Sequence edits to a 64-residue minibinder against a phage-derived Gp49-like protein

A phenylalanine set among tyrosines, beside a helix rich in lysine, is the most distinctive residue of the site considered here. It belongs to a phage-derived Gp49-like protein from Chitinophaga, of which the sequence below may be a single domain. Every structure and every outcome described here was computed, and none was measured.

Target sequence: MPVFYTISSVRSDLSRYKKNNSYSNCCNDLCSFFLNKSIDDIFSLPQILYDNGDFRYLKSRLDNSNNGKGKSCGYRLYYYVDREKECVTLLGFYPKVGKYGKPDISKAEEKQMILDYKEELRAGLLVEHSIKKNFVEEVEV

Starting minibinder sequence: QSSFDEASEDLKELFRKIFLYIHLYNSAERSSSGSNAEEIEEIFAELEEEIEKIVEEYEALENQ

Structure prediction before any mutation:
Amino acid sequence: MPVFYTISSVRSDLSRYKKNNSYSNCCNDLCSFFLNKSIDDIFSLPQILYDNGDFRYLKSRLDNSNNGKGKSCGYRLYYYVDREKECVTLLGFYPKVGKYGKPDISKAEEKQMILDYKEELRAGLLVEHSIKKNFVEEVEV
Amino acid sequence: QSSFDEASEDLKELFRKIFLYIHLYNSAERSSSGSNAEEIEEIFAELEEEIEKIVEEYEALENQ
């Protein structure tokens, strides 16, 4: 089973979304997306943004179980998959609708997201999570 | 239009450099030894400087 990591912005966003009724199941929705997938299953998911053969940078659409309106009105997830290490790092996660709904991120925002990953990886600031049953375990403040 | 094309190519190069950094960092964790540590740090320092230069150039273009 893959090991999961987050950068700090993802953790902050999840904490904020959990407190809003439109997204209160966001961690469970994230868990459901990855549940029962091997690293090879995840590596093979569509919308490859960058591929080096050993790793992939991916974007996926997730359902929002709070609104039940399908993936177009759900979440967007940006993540990095290292096939050999069998690990997945979550880089960006946001809803498309509601209070915190946002348009697709700009290239400048995407650049900053990937820079943050590099800096936090180097600084040892990534946090490990385990998928347990139906949700990703969050780091307590 | 050529400035847009340059920014797009600079951004692609930046992503490539950052992902190279990340990949090498993850690989080095598995294979690090005392004899290679200084060499590996020099490679990372060089990549860090290149990334910083590209970021500064890209941000200068965005602000014009």
């Amino acid at each position: 089973m893959p090991v999961f990591y987050t950068i700090s912005s993802v953790r902050s966003d999840l904490s904020r979304y959990k407190k809003n009724n439109s997204y209160s199941n966001c961690c469970n929705d994230l868990c459901s997306f990855f549940l029962n997938k091997s690293i090879d299953d995840i590596f093979s998911l569509p919308q490859i943004l960058y591929d080096n053969g050993d790793f992939r940078y991916l974007k996926s659409r997730l359902d929002n179980s709070n609104n039940g309106k399908g993936k177009s009105c759900g979440y967007r997830l940006y993540y990095y998959v290292d096939r050999e290490k069998e690990c997945v790092t979550l880089l960006g996660f946001y809803p498309k609708v509601g209070k915190y709904g946002k348009p697709d991120i700009s290239k400048a925002e995407e650049k900053q997201m990937i820079l943050d990953y590099k800096e936090e990886l180097r600084a040892g600031l990534l946090v490990e999570h385990s998928i347990k049953k139906n949700f990703v375990e969050e780091v307590e403040v | 239009q050529s400035s847009f094309d340059e920014a797009s190519e600079d951004l692609k190069e930046l992503f490539r450099k950052i992902f190279l950094y990340i990949h090498l960092y993850n690989s080095a964790e598995r294979s690090s030894s005392g004899s290679n540590a200084e060499e590996i740090e020099e490679i990372f320092a060089e990549l860090e400087e290149e990334i910083e230069k590209i970021v500064e150039e890209y941000e200068a273009l965005e602000n014009q």

The phenylalanine is F55 of the target. With Y50, Y57 and Y80 it formed a greasy, aromatic surface on the strands. Alongside ran the target helix carrying K107, K111, K118 and R122, with I114, L115 and L121 between the charges. In the starting model, the binder's helix 1 lay across both surfaces, with F19 reaching the aromatic patch, while acidic residues of helix 2 faced the lysines. Each candidate below was compared with the baseline, meaning the best design up to that point.

1. The first candidate carried the edits S31N, in the loop between the binder's helices, and E48D, in helix 2. It was predicted to bind more tightly than the starting design and became the baseline. Residue 31 had no steady target contact before or after. E48 had formed a salt bridge with the target's K118, whereas D48 bridged both K118 and R122. A second basic partner for the same negative charge may explain the gain, although new hydrogen bonds from the S3 backbone to K107 and from N26 to K85 also appeared.

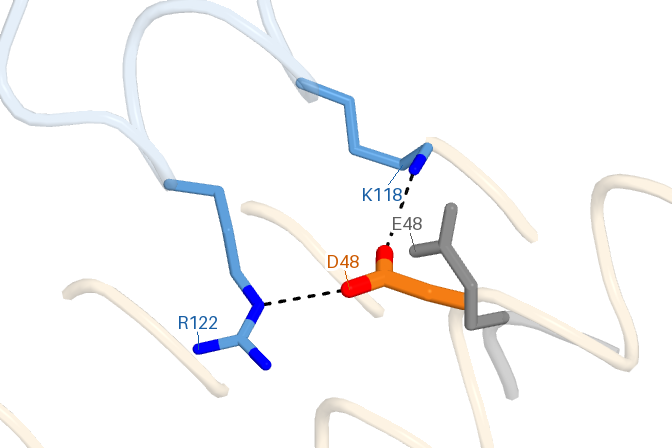
The E48D edit near target residues K118 and R122, with the old side chain in gray, the new one in orange and the target's residues in blue. These views use one predicted model apiece and draw its polar contacts as dashes; the description keeps to bonds found in a majority of the models.

2. The next candidate combined F15D in helix 1 with E59D in helix 2. Predicted affinity decreased greatly, and the baseline stayed as it was. F15 had packed against the target's E110, K111 and I114, while D15 made only slight contact with I114. D59 kept the salt bridge to K111, so the change at 15 is the likelier cause, though the edits were not separated. A small, charged side chain is probably a poor replacement for a greasy one beside I114.

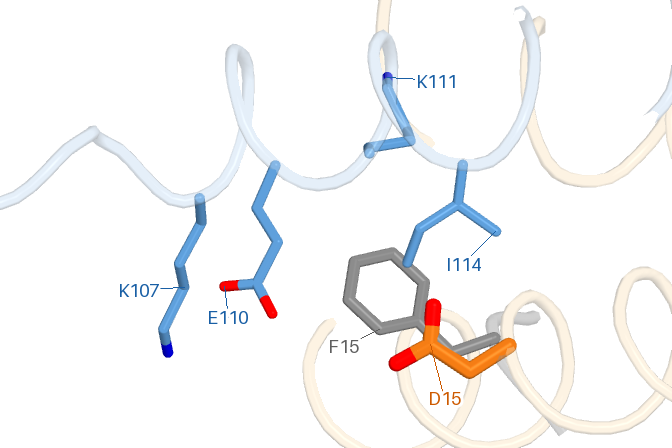
The F15D edit, with target residues K107, E110, K111 and I114.

3. Three edits came together here: Y21W and N26T in helix 1, and Y58F in helix 2. The combination was expected to reduce affinity and was not kept. W21 still packed against K118 and R122 but lost the hydrogen bond that Y21 had made to R122. T26 lost N26's hydrogen bond to K85, and F58 touched K111 only lightly. The S3 backbone bond to K107 and a salt bridge from E41 to R122 also disappeared. Fewer polar partners for the target's basic residues may account for the result, but no single edit can be blamed.

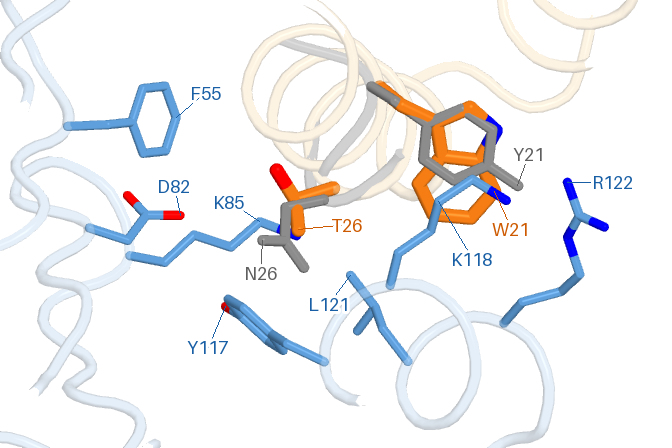
The N26T and Y21W edits, with target residues F55, D82, K85, Y117, K118, L121 and R122.

4. S3K, near the start of helix 1, was paired with Y58F. This candidate was predicted to be deleterious, so the baseline did not change. The backbone of S3 had hydrogen-bonded to the target's K107; K3 had no steady contact. F58 packed against K111 much as Y58 had, and R30 no longer packed on E84. Placing a positive charge near K107 may have been unfavorable, since like charges repel.

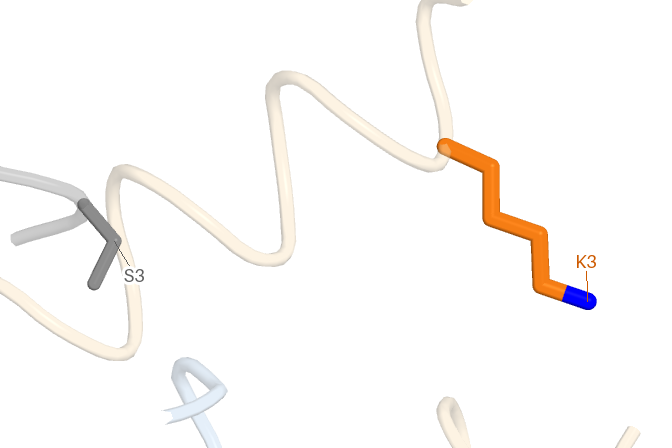
The S3K edit, with the old binder laid onto the new pose and no target residue close enough to be drawn.

5. F15I was tested with Y58F. Predicted affinity increased, and both edits passed into the baseline. I15 packed against Y50, Y57 and I114, where F15 had met E110, K111 and I114. F58 now covered K107, A108 and K111, rather than K111 alone. F19 gained L91 and Y117 but lost Y50, and the hydrogen bonds from the S3 backbone and from N26 were lost. A compact, greasy side chain at 15 plausibly suited the tyrosines and I114. Y58F had also been present in two weaker candidates, so its own effect remained unclear.

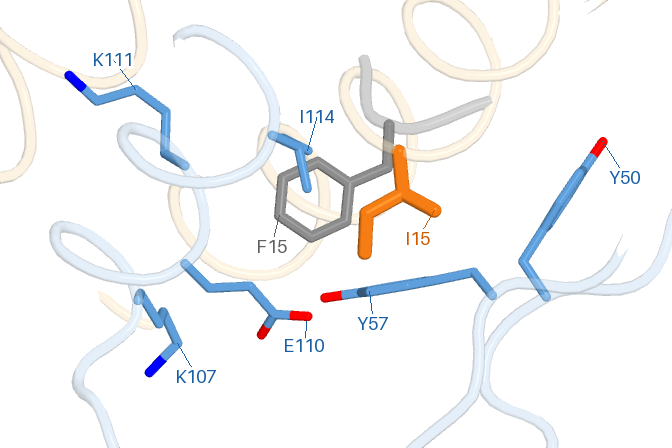
The F15I edit, with target residues Y50, Y57, K107, E110, K111 and I114.

6. The edits S8V and I22D both fell in helix 1. Together they were predicted to bind far more weakly, and neither was kept. In the baseline, S8 made slight contact with K107, while I22 packed against Y80, Y117, K118 and L121. The model of the edited binder did not settle on a reliable placement, so its individual contacts could not be read. A likely reason is the burden of putting a negative charge among largely greasy neighbors at 22, though S8V was not tested apart.

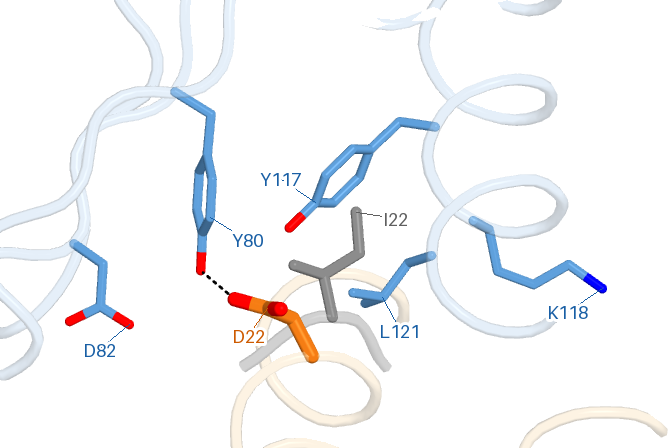
The I22D edit, with target residues Y80, D82, Y117, K118 and L121.

7. I18V and I22A trimmed two neighboring contact positions of helix 1. The pair was expected to reduce affinity, and the baseline was retained. V18 kept I114 and K118 but lost L115; A22 kept only Y117. L14 gained L115 and H23 gained a hydrogen bond to D82, while R30 lost its salt bridge with E84. The smaller side chains probably covered less of the greasy surface, but the two edits could not be told apart.

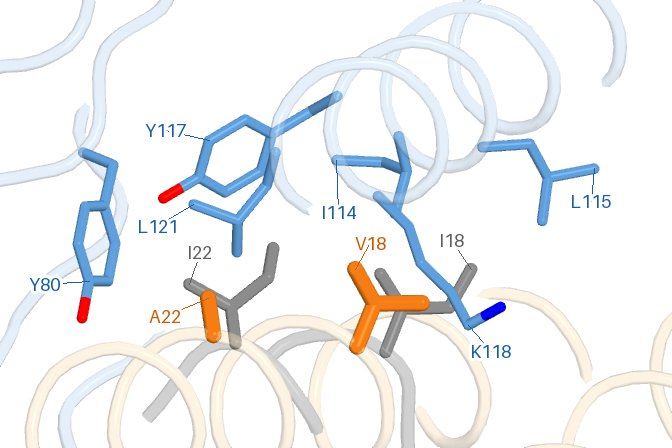
The I22A and I18V edits, with target residues Y80, I114, L115, Y117, K118 and L121.

8. Y25P and N26V changed adjacent residues toward the end of helix 1. They were predicted to be strongly deleterious, and the baseline stood. Y25 had packed against L121 and R122, and N26 had lightly touched D82, K85 and L121. With both edits, no dependable binding position emerged. Proline tends to disrupt helices, which may be the reason, although N26V changed at the same time.

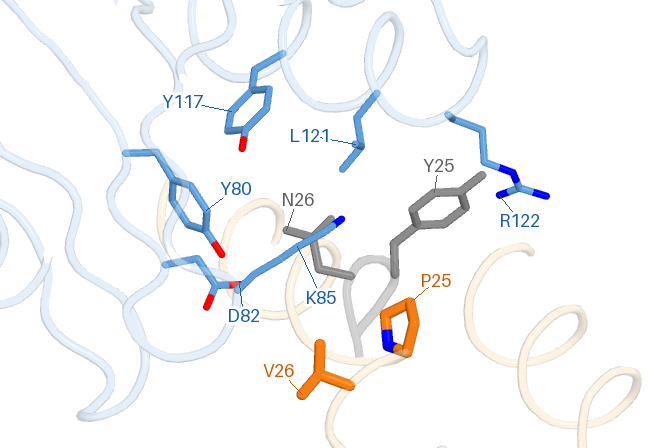
The N26V and Y25P edits, with the variant laid onto the earlier design's pose and target residues Y80, D82, K85, Y117, L121 and R122.

9. This candidate joined L14A in helix 1 to F58M in helix 2. Predicted affinity fell sharply, and neither edit was carried forward. L14 had made light contact with K111 and I114, and F58 had packed against K107, A108 and K111. The edited binder had no clearly resolved position on the target. Lost greasy bulk at 14 or the lost aromatic ring at 58 could be responsible; the candidate did not distinguish them.

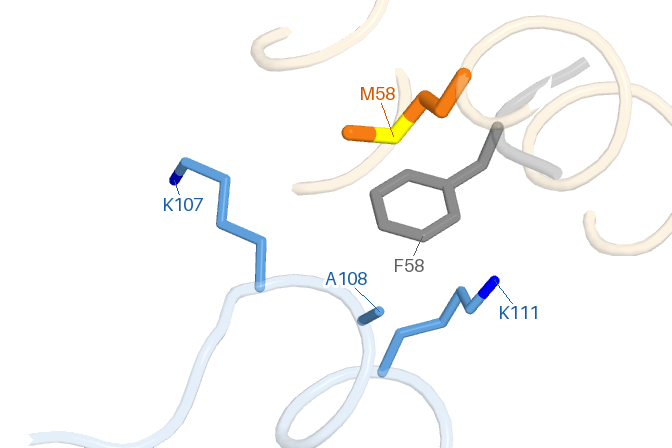
The F58M edit, with target residues K107, A108 and K111.

10. D10L, L20F and N26T were introduced together in helix 1. The set was predicted to be beneficial and became the new baseline. Residue 10 lacked steady contact throughout, and F20 gained only a light touch on F55. T26 packed against K85 and L121, which N26 had merely brushed, and S27 gained a hydrogen bond to K85. Threonine's mix of methyl and hydroxyl groups may suit this partly greasy, partly charged spot, but the gain belonged to the set.

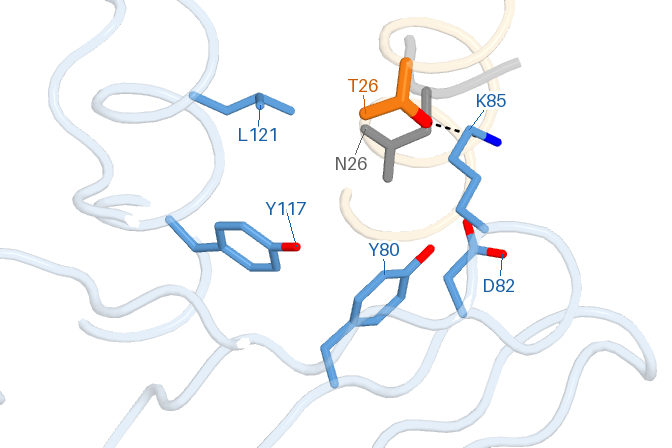
The N26T edit, with target residues Y80, D82, K85, Y117 and L121.

11. R16K in helix 1 and F44I in helix 2 followed. This candidate was predicted to bind more tightly, and both edits entered the baseline. K16 packed against Y50 just as R16 had. F44 had lightly touched R122, while I44 had no steady contact. D48 gained a salt bridge with R122, although I22 lost K118 and S27 lost its bond to K85. The additional charge pairing may have helped; its link to either edit was not established.

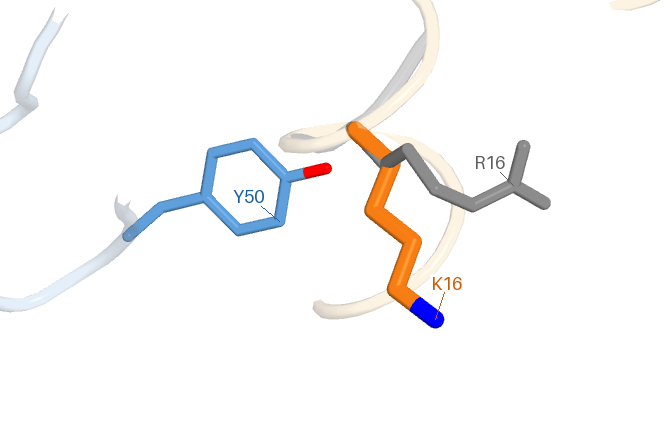
The R16K edit, with target residue Y50.

12. With F20L and Y21W, both in helix 1, predicted affinity was essentially unchanged, and the baseline was kept. L20 touched F55 as lightly as F20 had. W21 still packed against K118 and R122 but lacked Y21's hydrogen bond to R122. I22 regained K118, and S27 regained its hydrogen bond to K85. These gains may have offset the lost bond.

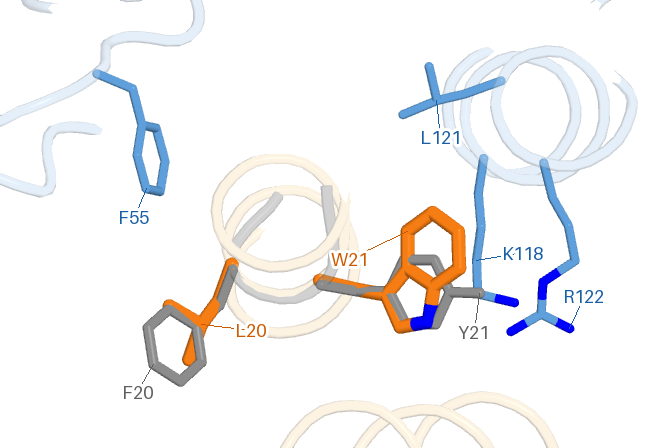
The Y21W and F20L edits, with target residues F55, K118, L121 and R122.

13. F4E, A7L and I22A, all in helix 1, were predicted to be neutral as a group, and none was adopted. F4 had packed against K107; E4 formed a salt bridge with it instead. Residue 7 touched K107 lightly in both forms. A22 kept Y117 but lost Y80 and L121. The side chain of Y25 gained a hydrogen bond to the backbone of R122, while Y21 stopped packing there. The new charge pairing may have balanced the smaller greasy surface at 22.

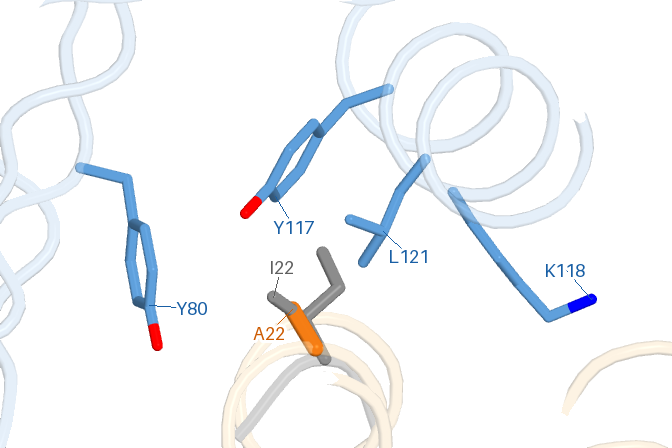
The I22A edit, with target residues Y80, Y117, K118 and L121.

14. I18S in helix 1 and E59I in helix 2 left predicted affinity about level, so the baseline was unchanged. I18 had packed against I114, L115 and K118, but S18 only grazed I114. I59 lost E59's salt bridge to K111 and touched that lysine lightly. S8 also lost a hydrogen bond to K107. The contacts alone would suggest a weaker design, and they do not explain the neutral outcome.

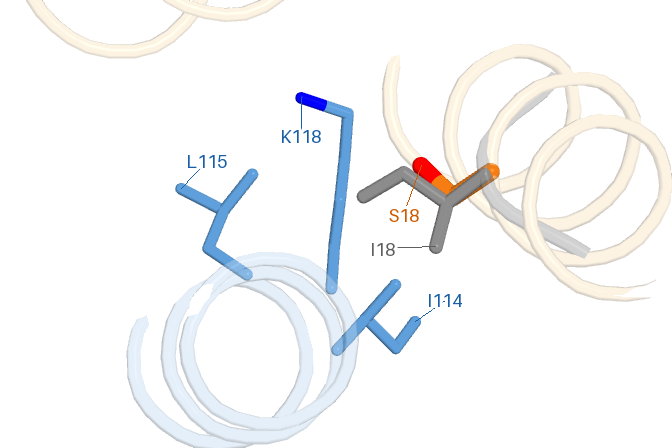
The I18S edit, with target residues I114, L115 and K118.

15. F20L, Y21W and I22A were combined in helix 1. The trio was predicted to be neutral and did not replace the baseline. L20 packed against F55, and W21 against K118, L121 and R122, again without the hydrogen bond to R122. A22 kept only Y117. The broad tryptophan may have made up for some of the surface lost at 22.

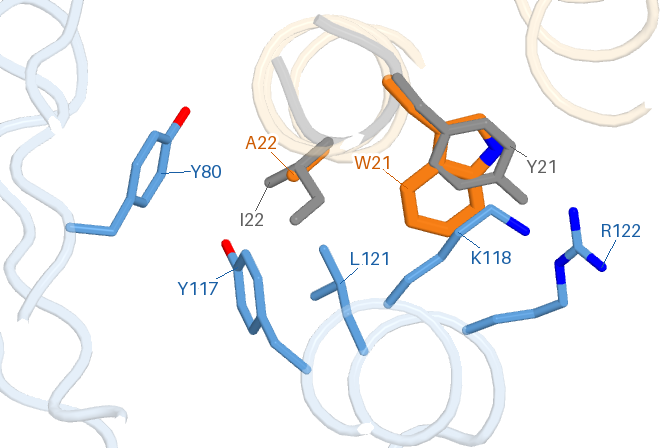
The Y21W and I22A edits, with target residues Y80, Y117, K118, L121 and R122.

16. Y25S in helix 1 was joined by E59Y and E62L in helix 2. The candidate was predicted to bind more weakly, and the baseline held. S25 only touched L121, whereas Y25 had packed against L121 and R122. Y59 lost the salt bridge to K111, while L62 packed against A108. Small, polar serine probably covered L121 poorly, but the loss at 59 may also have contributed.

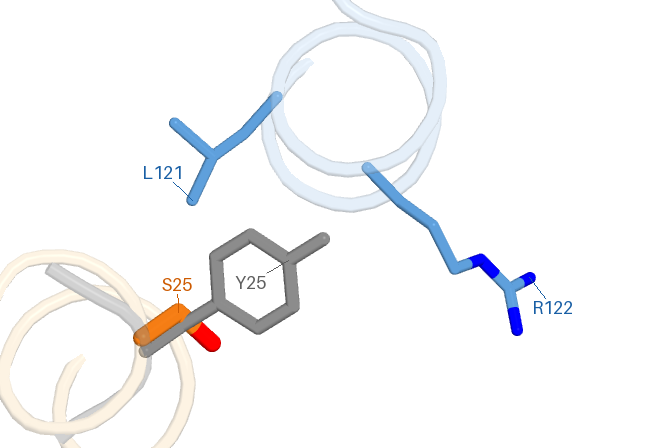
The Y25S edit, with target residues L121 and R122.

The best design overall was therefore the baseline set by candidate 11, which was predicted to bind far more tightly than the starting design.

Final minibinder sequence: QSSFDEASELLKELIKKIFFYIHLYTSAERNSSGSNAEEIEEIIAELDEEIEKIVEEFEALENQ

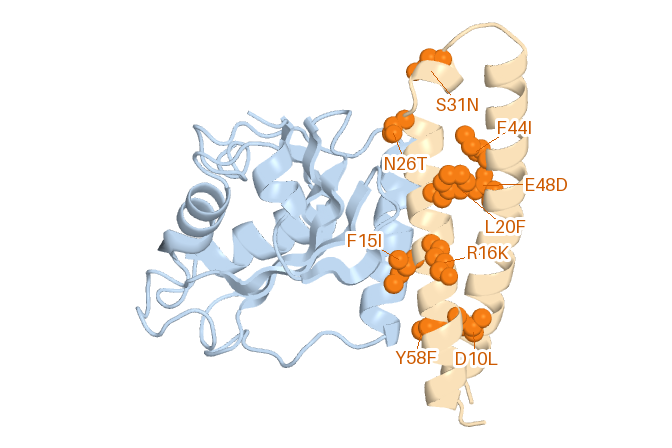
The whole final complex, with the target in pale blue, the binder in pale orange and the side chains that differ from the start as orange spheres.

What this target wants from a binder, as far as the predictions show, is a greasy helix face bordered by acids. At binder position 15 they favored isoleucine against Y50, Y57 and I114, and disfavored aspartate. F19, never varied, filled the aromatic patch around F55 throughout. Position 22 called for an uncharged, greasy side chain: isoleucine was kept, alanine gave mixed results, and aspartate accompanied a severe loss. Leucine at 14 appeared worth keeping, though its only test also changed 58. Position 18 was less clear, since serine appeared in a neutral candidate and valine in a weaker one.

Toward the end of helix 1, tyrosine at 25 was favored over serine or proline for covering L121 and R122. Position 21 accepted tyrosine or tryptophan in neutral sets, and threonine at 26 did well only in its later combination. In helix 2, aspartate at 48 suited K118 and R122, and phenylalanine at 58 suited K107, A108 and K111 in the best design. An acid at 59 could pair with K111, but its importance remained uncertain. The predictions advise against a negative charge in the greasy center, proline within helix 1 and, more tentatively, added positive charge near K107.